Student: A methionine lies among phenylalanines on the strands of our target, a bacterial DUF5666 domain-containing protein.

The target sequence is MHCRSLQFVCFVVFSLLTSMAQESKAPAVLQPGAEYSGMYNFLRDGEFVQVTVEDHGNVTGFISRFGDSESDRGAFLDHFFKQGKLDGNKLSFTTQVVHGVSFEFRGTVDRGDGKKTGDEAYYVLKGTLTETATDEAKKTSSRTREVALKSFPQDMSPPRP

The starting minibinder, 63 residues long, is MKSEEEIEKLFELFPSYLVRLRKYAEKQIKEAEGDPEKLKKAVEDVVDFLKQIVVYFLYKLRQ

Co-folded model of the target and the binder:
């Protein structure tokens, strides 16, 4: 039986390489806040925010969300960061406008409910999210809400039976 | 949440991540056009995004 083992072996090898690379990279030596990098849940199931902490407190990434209008049904809207900054645990970013919508986040990266590094929700982006929308009539509206965006799991090491 | 319903929901979401990976890859490769150093970074970033998707999926299945 050759097909079942191949896919599992490839995945195990990938997991091991990722774990070893994660340990050997020592990202804390390269830049502060690198441990905050990763994907975070957004507002709905299947939506996310990708956050990458780079040199000098610069943050890149994007929000990937589902569209709300009939013309956007079944489409994903990816809002890349226009600016992003991290100072200590204080995080802010703004996005480019996509289909008339942009976002701004202002808040902090907090510890969440995850028990150890790499668990789901080990970090949480807690703060305010402002959505700005411009319609076809050039009318602009904004909506601000408090959010707590939970980190995706990052630990791929599978348990042995 | 340990039912076939939970597993089915997870598999319904997975294709949407692959569509977004494809769009991300196309954007990154297009922006790196003609610059070998940018192309190398684009490939690394795409691989990293794929890794994050896989980790998420397997974590949810194992939970």
């Amino acid at each position: 039986m050759h097909c079942r083992s191949l896919q599992f072996v490839c995945f195990v090898v990938f997991s091991l390489l990722t774990s070893m690379a994660q340990e050997s990279k020592a990202p804390a030596v390269l830049q502060p806040g690198a441990e905050y990098s990763g994907m975070y849940n957004f507002l709905r199931d299947g939506e996310f925010v990708q956050v990458t902490v780079e040199d000098h407190g610069n943050v890149t990434g994007f929000i990937s969300r589902f569209g709300d209008s009939e013309s956007d049904r079944g489409a994903f809207l990816d809002h890349f960061f226009k600016q992003g900054k991290l100072d200590g645990n204080k995080l802010s970013f703004t996005t480019q406008v996509v289909h008339g919508v942009s976002f701004e986040f202002r808040g902090t990266v907090d510890r969440g409910d995850g028990k150890k590094t790499g668990d789901e929700a080990y970090y949480v982006l807690k703060g305010t999210l402002t959505e700005t929308a411009t319609d076809e009539a050039k009318k602009t509206s904004s909506r601000t809400r408090e959010v707590a965006l939970k980190s995706f799991p990052q630990d791929m090491s599978p348990p042995r039976p | 949440m340990k039912s076939e319903e939970e597993i089915e929901k997870l598999f319904e979401l997975f294709p949407s991540y692959l569509v977004r990976l494809r769009k991300y890859a196309e954007k990154q490769i297009k922006e790196a056009e003609g610059d070998p150093e940018k192309l190398k970074k684009a490939v690394e970033d795409v691989v990293d995004f794929l890794k994050q998707i896989v980790v998420y999926f397997l974590y949810k299945l194992r939970q």

How does the binder meet that methionine?

Tutor: All structures and binding outcomes here come from computation, not measurement. The binder's second helix touches target Met39 through Phe49 and Gln52, while its first helix lies across target Phe48, Phe62, Phe76 and Phe80. Each design is compared with the best so far, the template.

Student: What comes of changing the binder's serine 16 to tyrosine, lysine 51 to tyrosine and valine 55 to asparagine?

Tutor: The design is inferior by the score. In the template, Ser16 touches target Phe76, Val55 rests on the target loop from Gln154 to Met156, and Lys51 has no stable partner. The variant cannot be placed reliably, so the cause stays open.

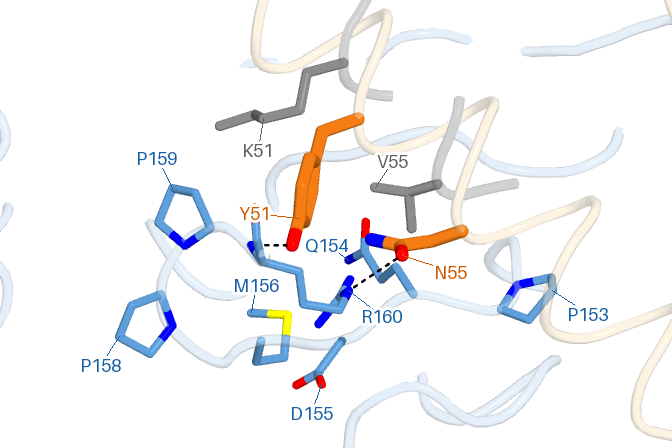
Valine 55 to asparagine and lysine 51 to tyrosine, with old side chains gray, new ones orange and target residues, including Gln154 and Met156, blue. Here and below, any dashes link polar atoms that lie close in one sampled model; some don't hold up in repeat predictions, and the text doesn't count them.

Student: And serine 16 to leucine alone?

Tutor: It is predicted to weaken binding. No dependable binding arrangement emerges, so it is only an inference that leucine is too bulky beside target Phe76.

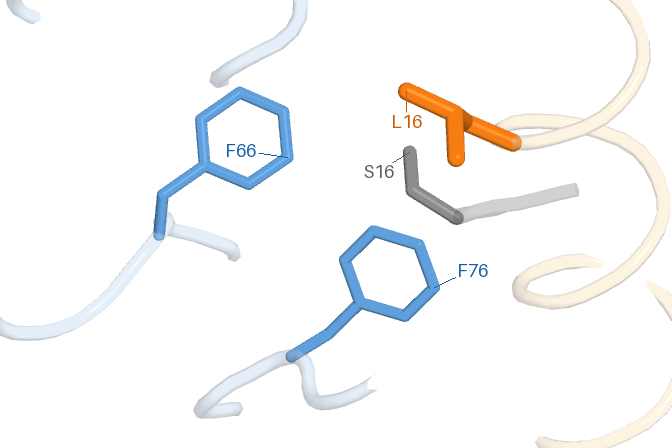
Serine 16 to leucine, beside target Phe66 and Phe76.

Student: What about arginine 20 to leucine, lysine 27 to phenylalanine and tyrosine 56 to histidine?

Tutor: That design comes out far behind in the prediction. The template's Arg20 lies against target Phe48 and Phe76 and hydrogen-bonds to Ser64 and the Gly46 backbone, bonds a leucine side chain cannot make. However, Lys27 also touches target Phe80, and Tyr56 target Phe152 and Pro153. With the variant's placement uncertain, any of the three could be responsible.

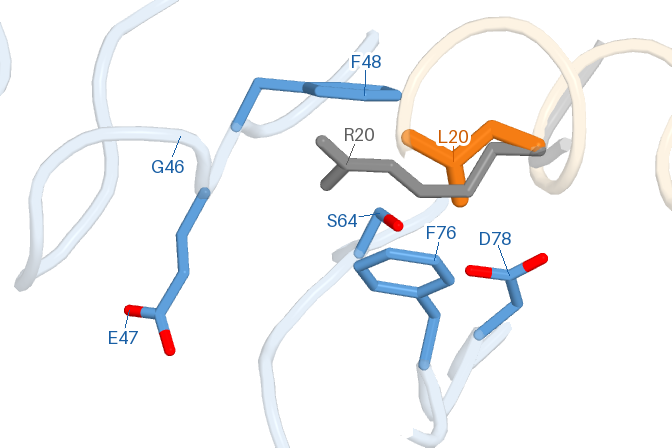
Arginine 20 to leucine, overlaid on the earlier pose, near target Gly46, Phe48, Ser64 and Phe76.

Student: How do tyrosine 17 to tryptophan, glutamine 28 to lysine and phenylalanine 49 to methionine fare?

Tutor: They are strongly favored by the calculation, and all enter the template. Where Tyr17 touches only target Phe48, the larger Trp17 also reaches Met39, Gly46 and Phe152, and hydrogen-bonds to the Gly46 backbone. Lys28 forms a salt bridge with target Glu54, where glutamine has no lasting contact. Flexible Met49 keeps target Met39, Phe48 and Phe62 and adds Gln50. The binder shifts, and its Arg20 trades the bond to target Gly46 for a salt bridge with Asp78. Each substitution plausibly helps, but none is isolated.

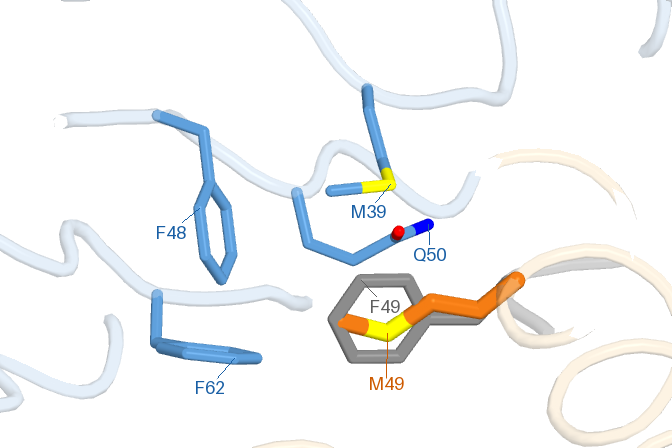
Phenylalanine 49 to methionine, with the old binder overlaid on the new pose, among target Met39, Phe48, Gln50 and Phe62.

Student: What follows from glutamine 52 to asparagine, isoleucine 53 to glutamine and leucine 58 to phenylalanine?

Tutor: They are predicted to impair binding severely. In the template, Gln52 hydrogen-bonds to the backbone of target Met39, Ile53 presses against that methionine, and Leu58 has no regular partner. Asparagine may be too short for the bond and glutamine too polar to replace isoleucine, though there is no trustworthy structure to confirm either idea.

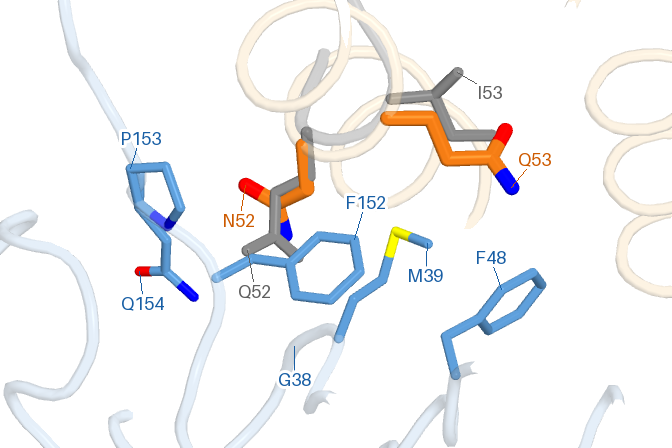
Glutamine 52 to asparagine and isoleucine 53 to glutamine, overlaid on the earlier pose, near target Gly38, Met39 and Gln154.

Student: And serine 16 to aspartate, glutamate 37 to alanine and leucine 58 to phenylalanine?

Tutor: The calculation disfavors them. Asp16 still touches target Phe76, position 37 stays out of contact, and Phe58 just grazes target Met156. Binder Lys41 loses its hydrogen bond to the backbone of target Val53. A carboxylate may sit poorly against an aromatic ring, but its effect cannot be separated here.

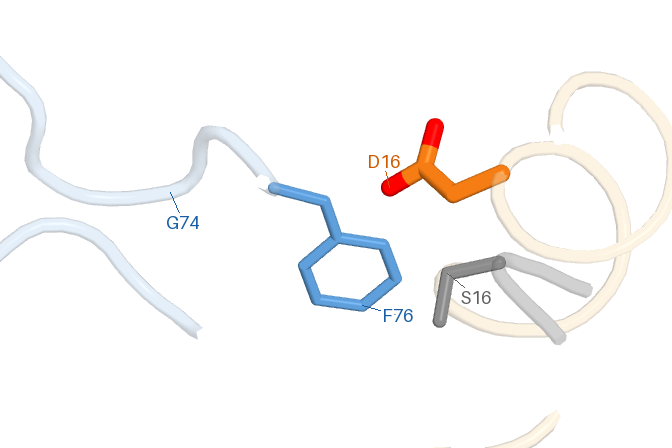
Serine 16 to aspartate, beside target Gly74 and Phe76.

Student: What does leucine 39 to alanine do?

Tutor: It comes out behind in the prediction. Neither side chain makes a sustained target contact, yet binder Lys41 again loses its bond to target Val53. Perhaps leucine supports the second helix, since direct contacts offer no explanation.

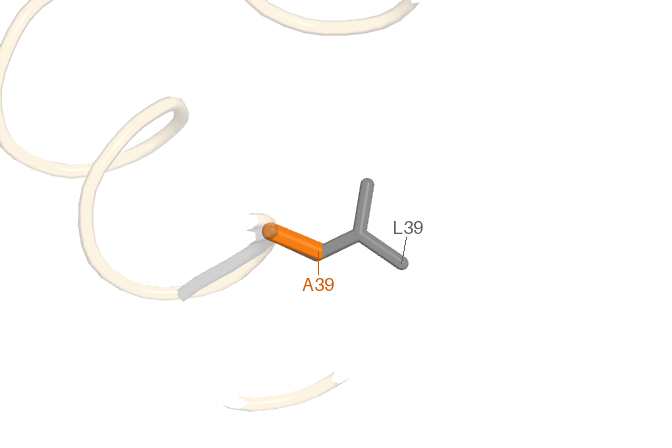
Leucine 39 to alanine, with the old binder overlaid on the new pose and no target residue close enough to draw.

Student: How about aspartate 45 to threonine with leucine 58 to methionine?

Tutor: By the score, this design is far inferior. Binder Asp45 rests on target Thr52, close to the like charge of Glu54. Threonine removes that repulsion but only brushes target Gln50 and Thr52. Although Met58 gains target Met156, binder Lys23 loses its salt bridge to target Asp78, and Lys41 its backbone bond. These losses may outweigh the gains.

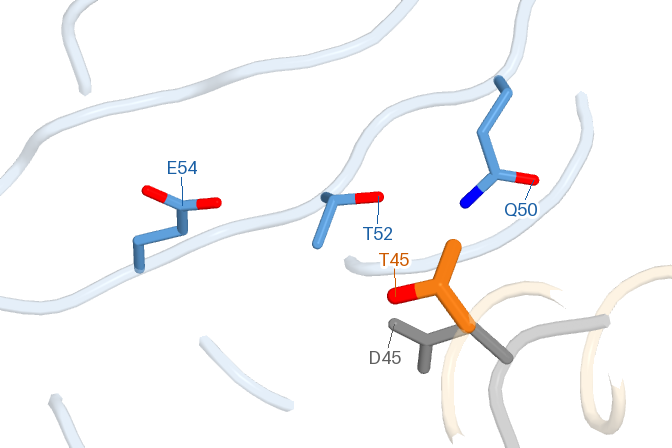
Aspartate 45 to threonine, near target Gln50, Thr52 and Glu54.

Student: And tyrosine 59 to lysine?

Tutor: This substitution is predicted to strengthen binding and joins the template. Tyrosine hydrogen-bonds to target Glu120 and touches Pro153. Lysine keeps target Pro153, adds Met156 and bonds to the Ser157 backbone. The binder shifts, and its Gln52 gains a bond to the backbone of target Phe152. A flexible chain tipped with a hydrogen-bond donor seems to suit this loop.

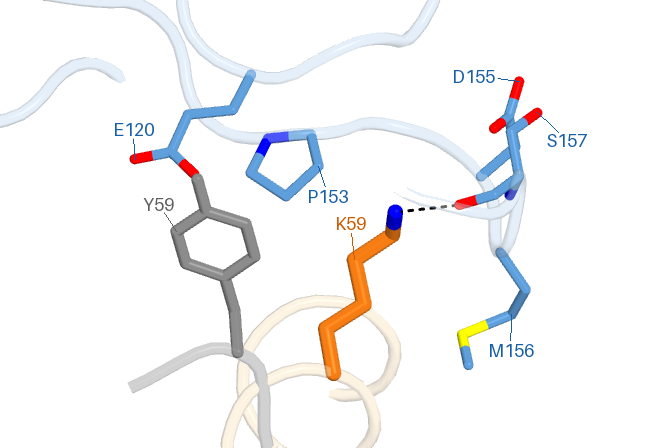
Tyrosine 59 to lysine, near target Glu120, Pro153, Met156 and Ser157.

Student: What does serine 16 to leucine do on this template?

Tutor: It is heavily disfavored by the calculation. Serine touches target Phe76, whereas leucine again leaves the binder's placement unresolved. Two isolated comparisons now suggest that leucine fits this spot poorly.

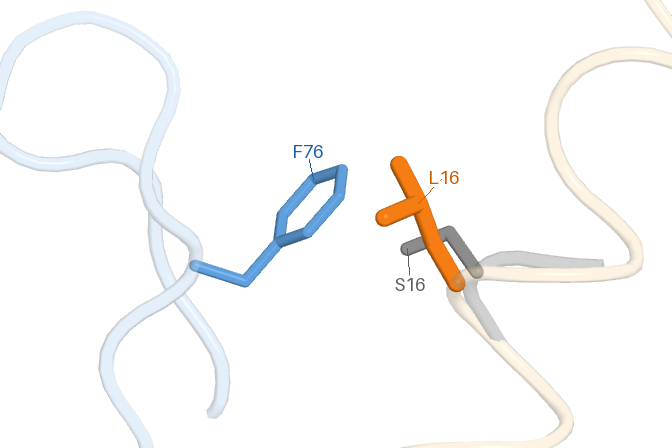
Serine 16 to leucine, overlaid on the earlier pose, beside target Phe76.

Student: What about serine 16 to tryptophan, arginine 20 to valine and arginine 62 to valine?

Tutor: Together they are predicted to weaken binding greatly. Trp16 keeps the contact with target Phe76. Val20 still touches target Phe48, Phe62 and Asp78, but cannot form arginine's salt bridge. Val62 gives up faint contacts around target Met156, and binder Gln52 loses its bond to target Phe152. Leaving the aspartate beside a nonpolar group is one possible cost.

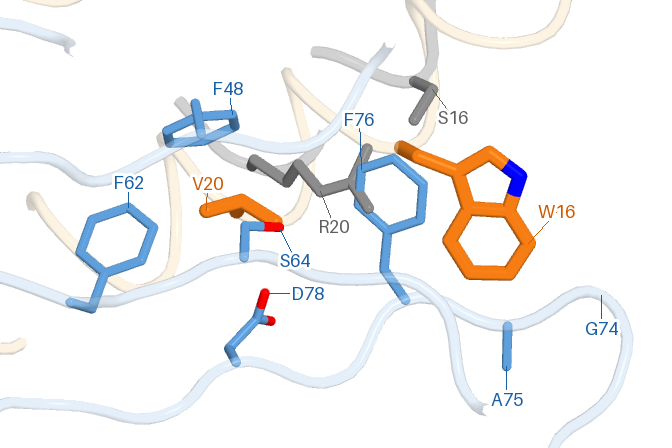
Arginine 20 to valine and serine 16 to tryptophan, near target Phe48, Phe62, Phe76 and Asp78.

Student: And aspartate 45 to alanine with arginine 62 to serine?

Tutor: The prediction puts this design far behind. Ala45 hardly reaches target Thr52, and Ser62 loses arginine's light loop contacts. The binder moves, and its Lys41 no longer pairs with target Glu54. Aspartate may help position this helix, though the second substitution clouds that reading.

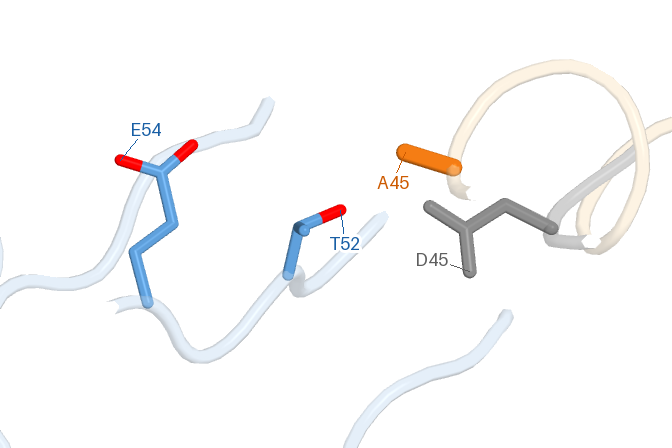
Aspartate 45 to alanine, beside target Thr52 and Glu54.

Student: What comes of proline 15 to isoleucine, tyrosine 24 to phenylalanine and lysine 27 to arginine?

Tutor: The design is superior by the score and becomes the template. Phe24 keeps target Gln50 and Phe62 while giving up tyrosine's hydrogen bond to Thr52. Arg27 lies on target Phe80 as lysine does, and binder Lys60 gains a salt bridge to the target's Asp45. Position 15 has no persistent contact either way. Replacing proline may steady the first helix, but the contacts do not settle the credit.

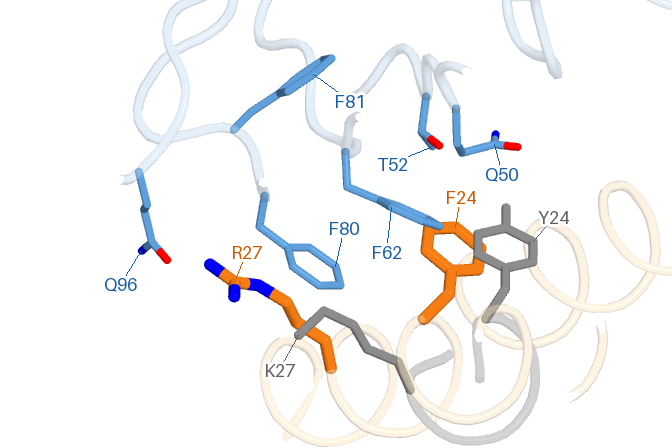
Tyrosine 24 to phenylalanine and lysine 27 to arginine, near target Gln50, Thr52, Phe62 and Phe80.

Student: How do arginine 27 to lysine and aspartate 45 to asparagine fare?

Tutor: They are predicted to impair binding sharply. Lys27 retains target Phe80, and Asn45 hydrogen-bonds to target Gln50 and Thr52. But the binder shifts, separating its Trp17 from target Met39 and its Phe24 from target Gln50, and breaking its Lys23 salt bridge. The new bonds may come at the expense of the wider fit.

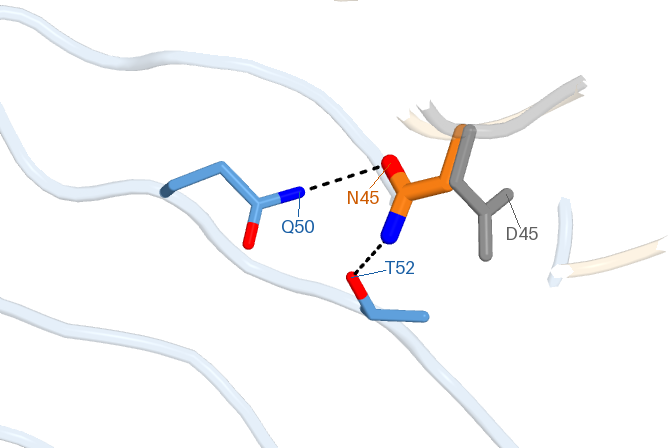
Aspartate 45 to asparagine, with the old binder overlaid on the new pose, beside target Gln50 and Thr52.

Student: And valine 55 to isoleucine with lysine 59 to tyrosine?

Tutor: That pair is much inferior by the score. Ile55 touches the same loop residues as valine, while Tyr59 keeps target Pro153 but loses Met156. As the binder moves, its Lys41 and Gln52 lose their bonds to target Val53 and Phe152, respectively. This agrees with the earlier preference for lysine, although isoleucine may contribute.

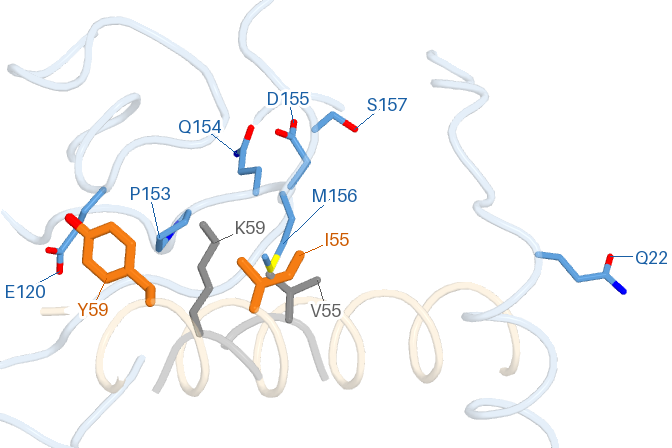
Valine 55 to isoleucine and lysine 59 to tyrosine, near target Glu120 and Pro153 through Ser157.

Student: What about arginine 20 to serine with leucine 61 to phenylalanine?

Tutor: These are predicted to improve binding, and both are kept. Ser20 gives up target Phe48 and Phe76, stays against Phe62, and replaces the salt bridge to Asp78 with a hydrogen bond. Binder Lys23 gains target Phe80, while neither residue at 61 has a consistent partner. Unlike leucine or valine, serine still offers the aspartate a polar group, which may matter, but an indirect effect of Phe61 remains possible.

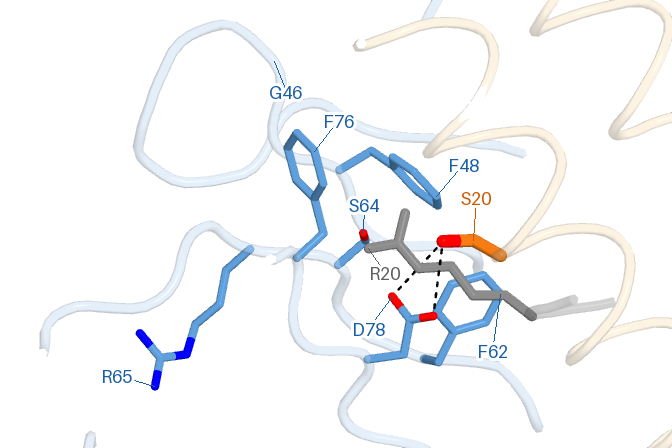
Arginine 20 to serine, near target Phe48, Phe62, Phe76 and Asp78.

Student: Which design is best overall?

Tutor: This last one, which comes out far ahead of the start in the prediction and has a confidently modelled interface. It carries Ile15, Trp17, Ser20, Phe24, Arg27, Lys28, Met49, Lys59 and Phe61.

Its sequence is MKSEEEIEKLFELFISWLVSLRKFAERKIKEAEGDPEKLKKAVEDVVDMLKQIVVYFLKKFRQ

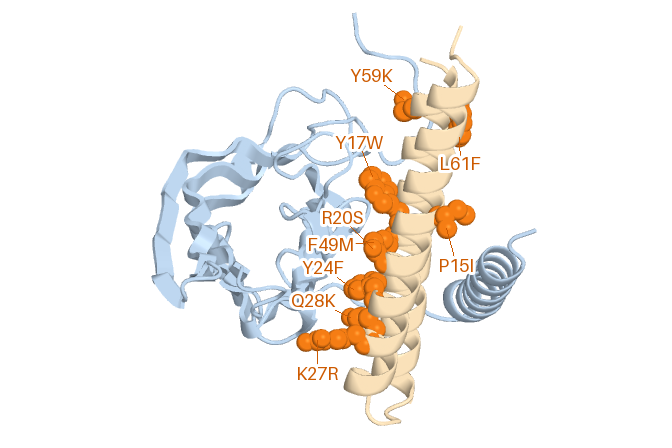
The final complex, with the target pale blue, the binder pale orange and side chains that differ from the start as orange spheres.

Student: So what does this target want from a binder?

Tutor: The predictions favor a hydrophobic centre, with a large aromatic at binder position 17 and nonpolar side chains at 24, 49 and 53 covering target Met39, Phe48 and Phe62. Around it they favor polar partners: Ser20 and Lys23 for target Asp78, Lys28 and Lys41 for target Glu54, and Lys60 for target Asp45. Binder Gln52 reaches the backbones of target Met39 and Phe152, while Val55 and Lys59 follow the loop around target Met156. Only the gain from Lys59 is isolated.

The calculation disfavors enlarging binder Ser16, most clearly to leucine, and trimming binder Leu39 to alanine. Designs that put a nonpolar residue at 20, alter Gln52 and Ile53, or replace binder Asp45 also fall far behind, though always alongside other substitutions. The predictions thus favor keeping that aspartate, despite the like charge nearby.